# Designing a nanobody against TraF

The target is the conjugal transfer protein TraF from the Asgard group.

Target sequence: MLEWISQDIFPNFIRMNENVIAYFYSPQCGACKFQTPVLEQITSIFGNKIHIGQIDVMTNNRLAMEYGITATPTLMFFKKGKKVRFKFKGNRVDRLLGAQDFNRLRGVVNFLINMKII

Starting nanobody, numbered sequentially along the chain: DVQLVESGGGLVQPGGSLRLSCAYSGSTSNIFAMDWYRQAPGKERELVAGILFLGGGYADSTNYADSVKGRFTISRDSAKNTVYLQMNSLKPEDTAVYYCNAQSLEDLEVYNYWGQGTQVTVSS

In silico complex, binder last:
């Protein structure tokens, strides 16, 4: 299930869990209404292999500023405490902007679980 | 690019068994899931069974439509690049064209690949 994560807990959350999604969310975010159920489906499929922290940017403004969160929903990914970057059209990106569909997230999480960190 | 070739379909009596095979080739390293779908005449294509390719020492995760649970088994032989659907206790309702599907991720895009389908007919 999704976990509500405050800015004070966030460093421990990403350190304590091998595979993490940071879900930056806002109550006024229309697209988040569609994103949240998709993320819950992801936790149902992958179980304890993935941990998803839901962060309300309105009440965790300092964390949102630290990570340069300018829109919701925004998904960031962590493996063994380190921020993950993805290859995308010749560049590297460290986040997914906007609502992401189920099939894309299933593939991205599968990649996250299988990636190696030195 | 991924190519899928189904085989193993045919005519069988009620209560019989068939084993479908889906051989996958090409750029297969990015495949994260494979599924069997079926489509009976006049009906929509429906998911029958799926297999999620988990790594990191985890066993693959499987799922089934309620109508086939306990009768059908999906499995993978990664050395042969083949996914199987073992179909036991077949019923006339299982009559359909069965399709293999593979999903891969590249550049944050999901690609779907489909086989040509194989006919399964269950009749007395």
């Amino acid at each position: 299930m999704l976990e509500w994560i405050s800015q004070d807990i966030f460093p421990n959350f990403i350190r304590m869990n091998e595979n993490v999604i940071a879900y930056f969310y806002s109550p006024q975010c229309g697209a988040c209404k569609f994103q949240t159920p998709v993320l819950e489906q992801i936790t149902s499929i992958f179980g304890n292999k993935i941990h998803i922290g839901q962060i309300d940017v309105m009440t965790n403004n300092r964390l949102a500023m630290e990570y340069g969160i300018t829109a919701t929903p925004t998904l960031m990914f962590f493996k063994k405490g380190k921020k993950v970057r993805f290859k995308f059209k010749g560049n590297r990106v460290d986040r997914l902007l906007g609502a992401q569909d189920f099939n894309r997230l299933r593939g991205v999480v599968n990649f996250l679980i299988n990636m190696k960190i030195i | 690019d991924v190519q899928l070739v189904e085989s193993g379909g045919g005519l069988v009596q009620p209560g019989g068994s068939l084993r479908l095979s889906c051989a996958y080739s090409g750029s297969t390293s990015n495949i994260f899931a494979m599924d069997w779908y079926r489509q009976a005449p006049g009906k929509e294509r429906e998911l029958v069974a799926g297999i999620l390719f988990l790594g990191g020492g985890y066993a693959d995760s499987t799922n089934y439509a309620d109508s086939v649970k306990g009768r059908f088994t999906i499995s993978r032989d990664s050395a042969k690049n083949t996914v199987y659907l073992q179909m036991n206790s077949l019923k006339p309702e299982d009559t359909a064209v069965y399709y293999c599907n593979a999903q891969s991720l590249e550049d944050l895009e999901v690609y779907n690949y489909w086989g040509q389908g194989t006919q399964v007919t269950v009749s007395s």

All structures and binding outcomes here come from computed models rather than measurements.

## The CDR3 loop and the target's Arg104 and Arg106

Does mutating Leu108 to Phe and Val110 to Ile make the starting nanobody a better binder?

Prediction: No, a far worse one. The binder's Leu108 rests against the target's Phe86, Phe88 and Leu96. Phe keeps these neighbours and reaches Phe77, Val108 and Phe111 too, while Ile110 loses Valine's contact with the target's Asn103. The larger side chains may fit awkwardly, but the contacts don't explain so large a drop.

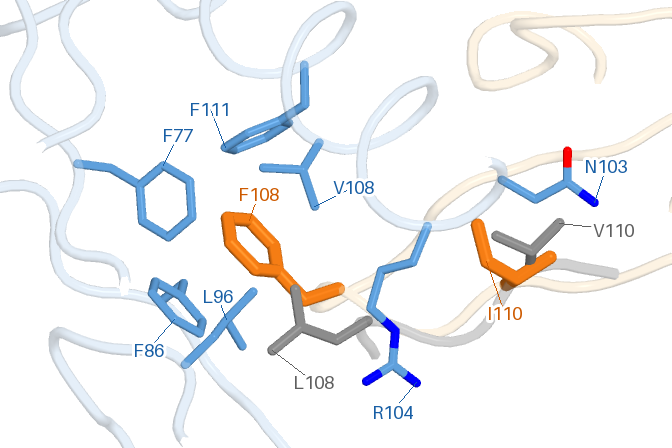
Leu108 to Phe and Val110 to Ile near the target's Phe86, Leu96 and Arg104, with old side chains gray, new ones orange and target residues blue. Each close-up shows one of several predicted models, with close polar atoms joined by dashes; the discussion ignores those that don't recur across predictions.

How does a design with Leu52 to Asn and Gln103 to Asp compare with the current lead, still the starting sequence?

Prediction: It binds about as well. In CDR2, Asn52 trades leucine's contact with the target's Phe46 for Ile45 and hydrogen-bonds to Arg106. Asp103 turns a hydrogen bond with that arginine into a salt bridge. Polar gains may offset lost hydrophobic contact, and the lead stays.

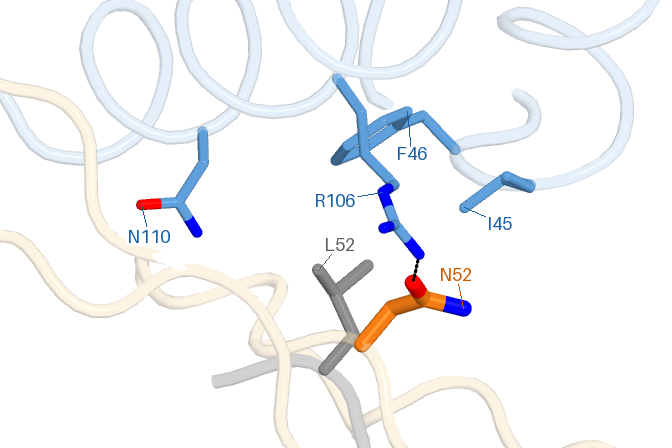
Leu52 to Asn beside the target's Ile45, Phe46 and Arg106.

Is the Phe32 to His design a stronger or a weaker binder?

Prediction: Much weaker. Phe32, in CDR1, lies across the target's Arg106, Gly107 and Asn110. With His, the model cannot place the binder reliably, which suggests this helical surface prefers the larger, less polar ring.

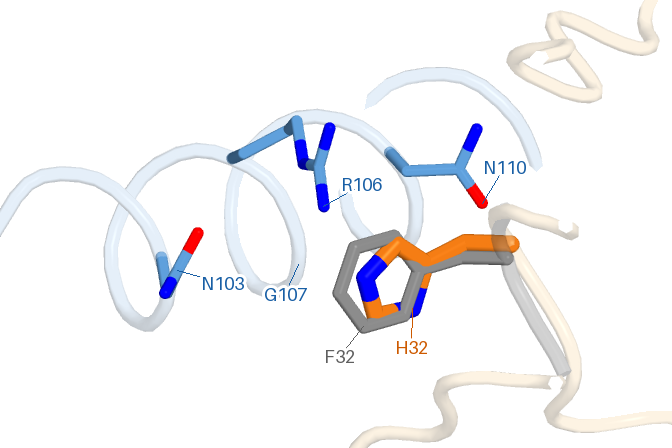
Phe32 to His near the target's Arg106, Gly107 and Asn110.

Does Glu109 to Thr make the binder less sticky?

Prediction: No, it is about equally sticky. Glu109 forms a salt bridge with the target's Arg104, whereas Thr makes no lasting contact. The bridge apparently adds little, as is common for charge pairs exposed to water. Glu109 stays.

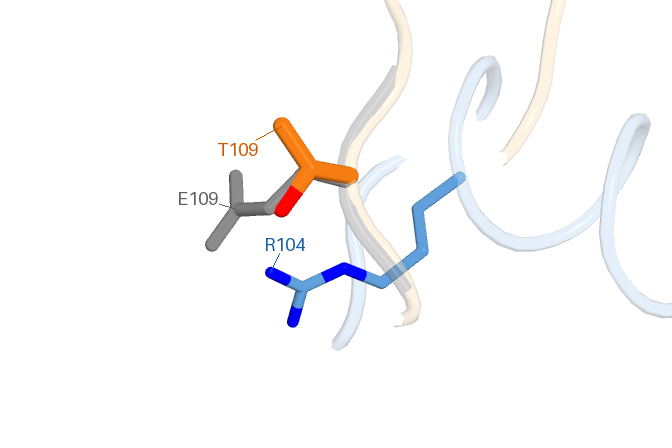
Glu109 to Thr with the target's Arg104.

Are Leu52 to Trp and Gln103 to His favourable or unfavourable together?

Prediction: Strongly unfavourable. Both original residues touch the target's Arg106, and the mutant has no dependable docking position. Two rings may crowd the arginine, though neither can be blamed alone.

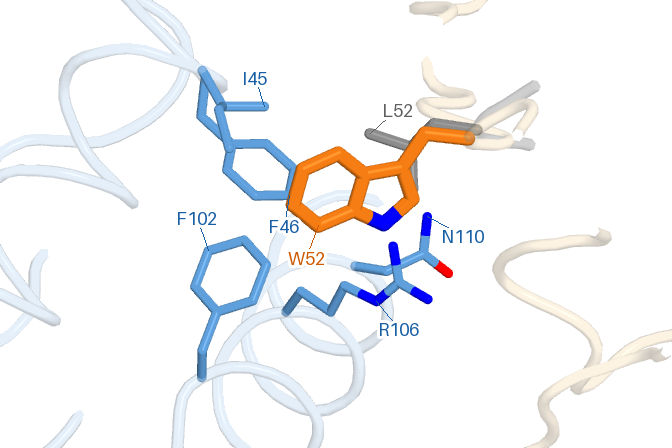
Leu52 to Trp near the target's Phe46 and Arg106.

Can a design with Leu105 to Val and Leu108 to Gln out-bind the current lead?

Prediction: No, it falls far short. Leu105 covers the target's Gly107 and Val108, and Leu108 meets its aromatic patch. The mutant's placement is uncertain, but shortening one leucine and making the other polar plausibly weakens this hydrophobic grip.

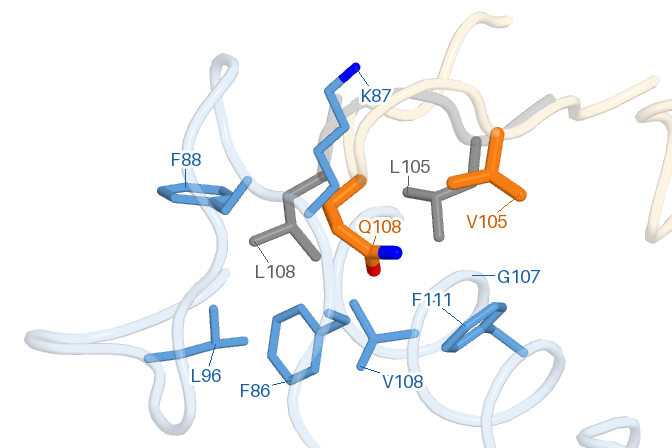
Leu105 to Val and Leu108 to Gln near the target's Phe86, Phe88 and Val108.

Do Gln103 to Arg and Val110 to Gly improve the binder?

Prediction: No, they make it far worse. No trustworthy complex emerges. Arg would put a positive charge where Gln hydrogen-bonds to the target's Arg106, and Gly removes the side chain lying against Asn103 and Arg104. Either could be responsible.

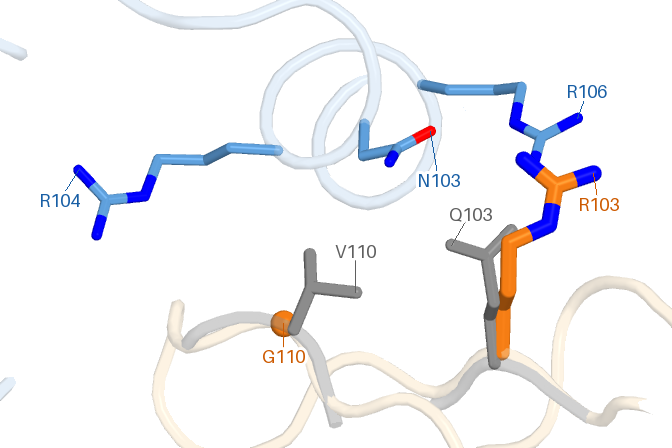
Gln103 to Arg and Val110 to Gly, laid onto the earlier design's pose, near the target's Asn103, Arg104 and Arg106.

## CDR2 along the target's helices

How does the Gly55 to Arg design bind compared with the current lead?

Prediction: More tightly. Gly55 only grazes the target's Asn114, while Arg lies against it and hydrogen-bonds to it, including to its backbone. The binder's Phe53 gains a backbone bond to Asn114, although Gly56 loses its own and Leu54 leaves the target's Phe46. A better hold on Asn114 probably outweighs those losses. This design becomes the current lead.

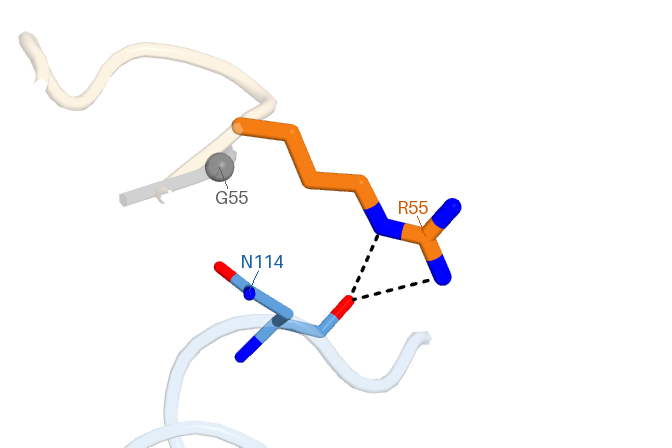
Gly55 to Arg beside the target's Asn114.

Is the Leu52 to Lys design stronger or weaker than this new lead?

Prediction: A much weaker binder. Leu52 sits between the target's Phe46 and Arg106, and with Lys the binding geometry is unresolved. A positive charge likely suits neither the aromatic ring nor the arginine.

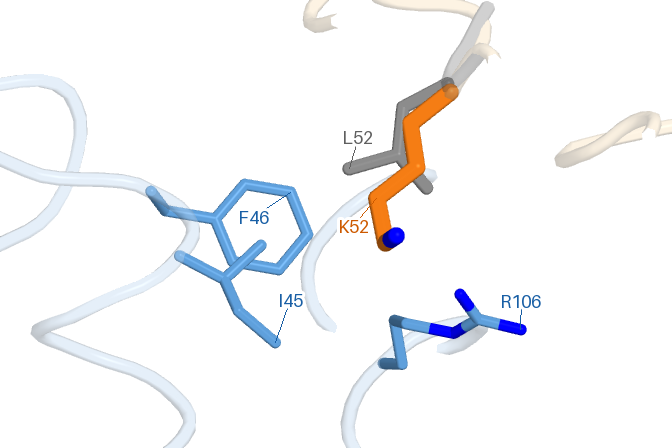
Leu52 to Lys, laid onto the earlier design's pose, near the target's Ile45, Phe46 and Arg106.

Do Leu52 to His and Leu105 to Phe make the binder less sticky?

Prediction: No, it becomes stickier. His52 keeps the target's Phe46 and Arg106 as neighbours, adds Ile45 and hydrogen-bonds to the arginine. Phe105 extends to the target's Phe111. Among other shifts, the binder's Leu54 regains Phe46, while Asp107 loses contact with Phe88 and Lys89. Histidine's mix of ring and polar atoms looks well suited here, but the credit cannot be divided. Both mutations enter the lead.

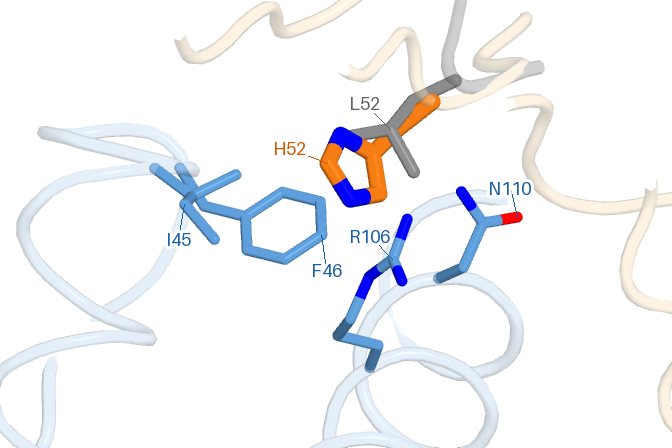
Leu52 to His among the target's Ile45, Phe46 and Arg106.

## CDR3 at the aromatic patch

Is combining Phe53 to Ile with Leu108 to Glu favourable or unfavourable?

Prediction: Very unfavourable. Phe53 bonds through its backbone to the target's Asn110 and Asn114, and Leu108 nestles against Phe86, Phe88 and Leu96. The model settles on no clear arrangement. Burying a charge in that patch would be costly, though Ile might also disturb CDR2.

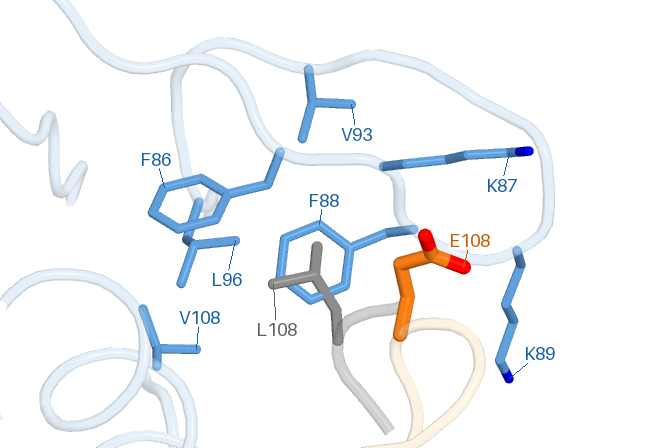
Leu108 to Glu near the target's Phe86, Phe88 and Leu96.

Can a design with Phe105 to Leu and Glu106 to Val out-bind the current lead?

Prediction: Yes, it can. The restored Leu105 gives up the target's Phe111, and neither Glu nor Val at binder position 106 makes steady contact. However, the binder's Asp107 moves from the target's Lys87 back to Phe88 and the Lys89 backbone, and Gln103 now touches Asn103. The pair may help by reshaping the loop. The lead now carries His52, Arg55 and Val106, with Leu back at 105.

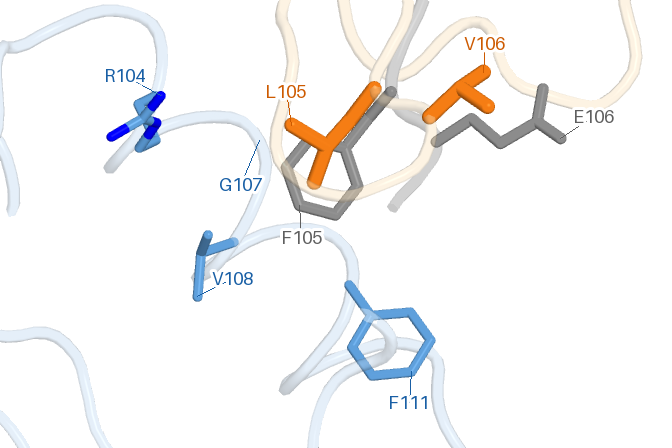
Phe105 to Leu and Glu106 to Val near the target's Arg104, Val108 and Phe111.

## Around the target's Asn110 and Asn114

Does Leu54 to Arg make a better binder?

Prediction: No, a far worse one. Leu54 touches the target's Phe46, Lys49, Asn110 and Ile113. Arg keeps only Ile113 and brings its positive charge close to Lys49, while the binder's Tyr58 loses Glu18, Asn19 and Lys49. Repulsion and poorer packing probably both contribute.

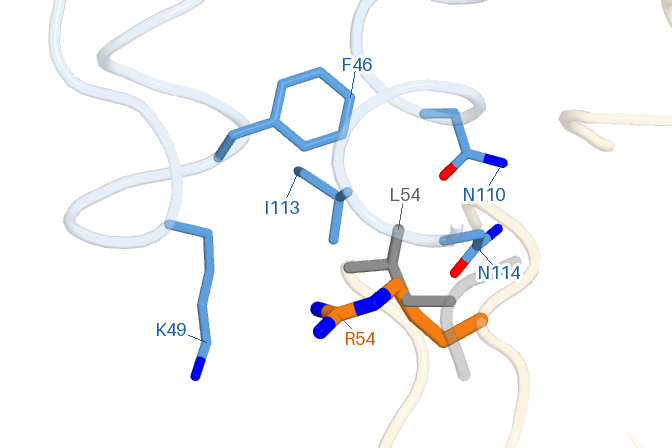
Leu54 to Arg near the target's Phe46, Lys49 and Ile113.

How does a design with Phe32 to Leu and Leu105 to Phe compare with the current lead?

Prediction: It binds much more weakly. Leu32 no longer reaches the target's Arg106, and His52 loses its hydrogen bond to it. Phe105 again reaches Phe111 as the binder's Asp107 leaves Phe88. An earlier lead accommodated Phe105, so suspicion falls on losing Phe32, although this design doesn't isolate it.

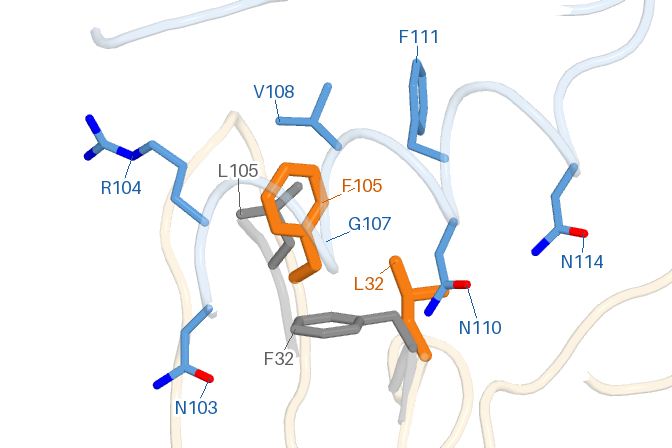
Phe32 to Leu and Leu105 to Phe near the target's Gly107, Asn110 and Phe111.

Do Arg55 to Gly and Gln103 to Gly give a stronger or a weaker binder?

Prediction: A far weaker one. Gly55 just brushes the target's Asn114, and Gly103 gives up Asn103 and Arg106. The binder's Gly56 recovers its bond to Asn114, but Phe32 and Phe53 lose backbone bonds and His52 leaves Phe46. Both loops appear to loosen.

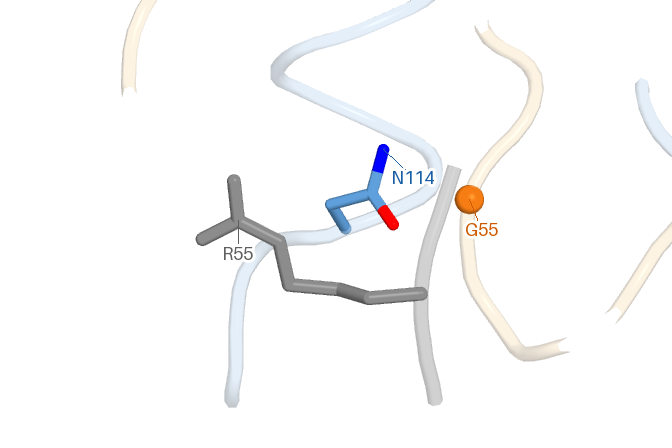
Arg55 to Gly with the target's Asn114.

## The target's strand edge and the Phe46 surface

Does Asp107 to Asn make the binder less sticky?

Prediction: No, it stays about as sticky. Asp107 hydrogen-bonds to the backbone of the target's Phe88 and Lys89, whereas Asn only skims Lys87 and Phe88. Those bonds may do little more than replace bonds to water. The lead keeps Asp.

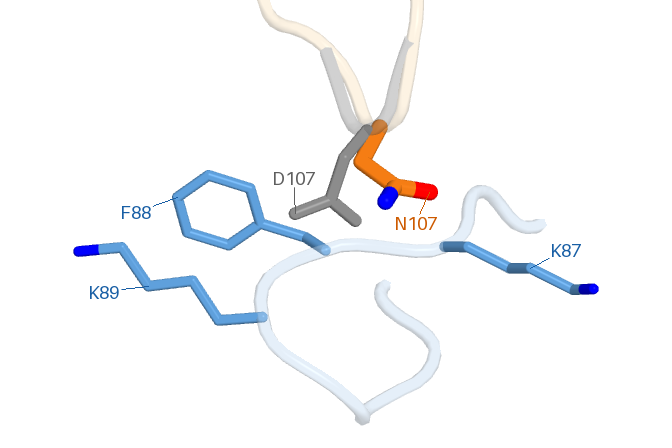
Asp107 to Asn beside the target's Lys87, Phe88 and Lys89.

Are His52 to Asn and Arg55 to Trp favourable or unfavourable?

Prediction: Neither; the pair looks roughly neutral. Asn52 loses the target's Ile45 but retains Phe46 and the hydrogen bond to Arg106. Trp55 keeps the backbone bond and side-chain contact with Asn114, suggesting that position 55 benefits from bulk rather than charge. The lead is unchanged.

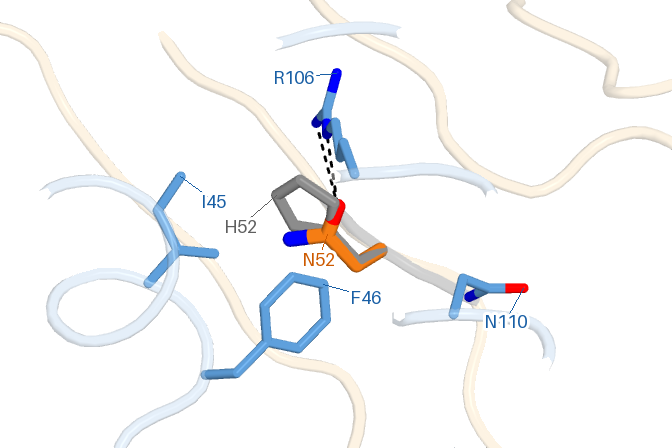
His52 to Asn near the target's Ile45, Phe46 and Arg106.

Can the Leu54 to Gly design out-bind the current lead?

Prediction: No, it falls short. Gly abandons leucine's contacts and only glances off the target's Asn114. The binder's Tyr58 also shifts toward Asn114, away from Asn19, Lys49 and Ile113. The loss is smaller than with Arg54, perhaps because Gly introduces no repulsion.

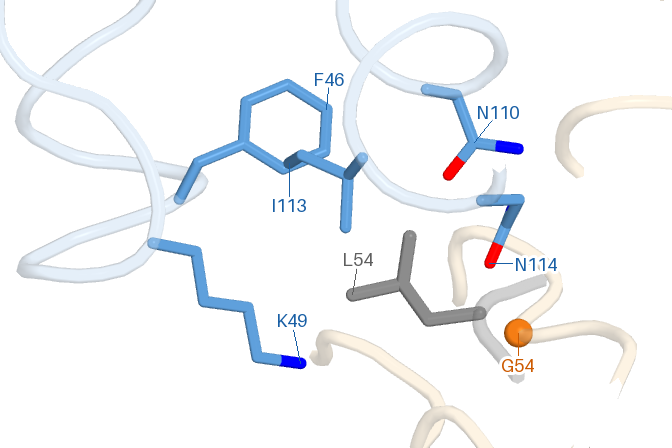
Leu54 to Gly near the target's Phe46, Lys49 and Ile113.

## What TraF wants from a binder

The best design carries Leu52 to His, Gly55 to Arg and Glu106 to Val. It is predicted to bind far better than the starting nanobody, with a confidently modelled interface.

Final sequence: DVQLVESGGGLVQPGGSLRLSCAYSGSTSNIFAMDWYRQAPGKERELVAGIHFLRGGYADSTNYADSVKGRFTISRDSAKNTVYLQMNSLKPEDTAVYYCNAQSLVDLEVYNYWGQGTQVTVSS

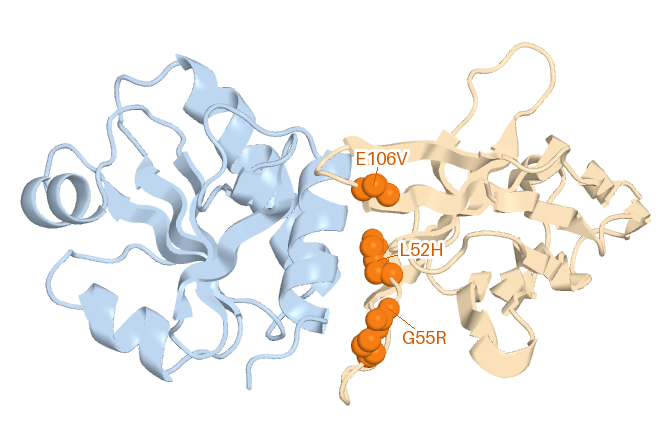
The final complex, with the target pale blue, the binder pale orange and side chains that differ from the start as orange spheres.

The predictions favor hydrophobic side chains at the binder's main contact points: Phe32 against the target's Gly107 helix, Leu54 between Phe46 and Ile113, Leu105 over Val108, and Leu108 against Phe86 and Phe88. The evidence is most direct for Phe32 and Leu54, since the other two changed only in pairs.

Around the target's Arg106, they favor compact hydrogen-bonding partners: His or Asn at binder position 52, and Gln or possibly Asp at 103. Position 55 does well with a substantial side chain against the target's Asn114. The binder's Asp107 and Glu109 look replaceable despite their polar contacts.

The models argue against positive charge near the target's Arg106 or Lys49 and, more tentatively, against polar residues at binder position 108. They also caution against adding bulk just to touch more of the target, since extra contacts do not always bring tighter predicted binding.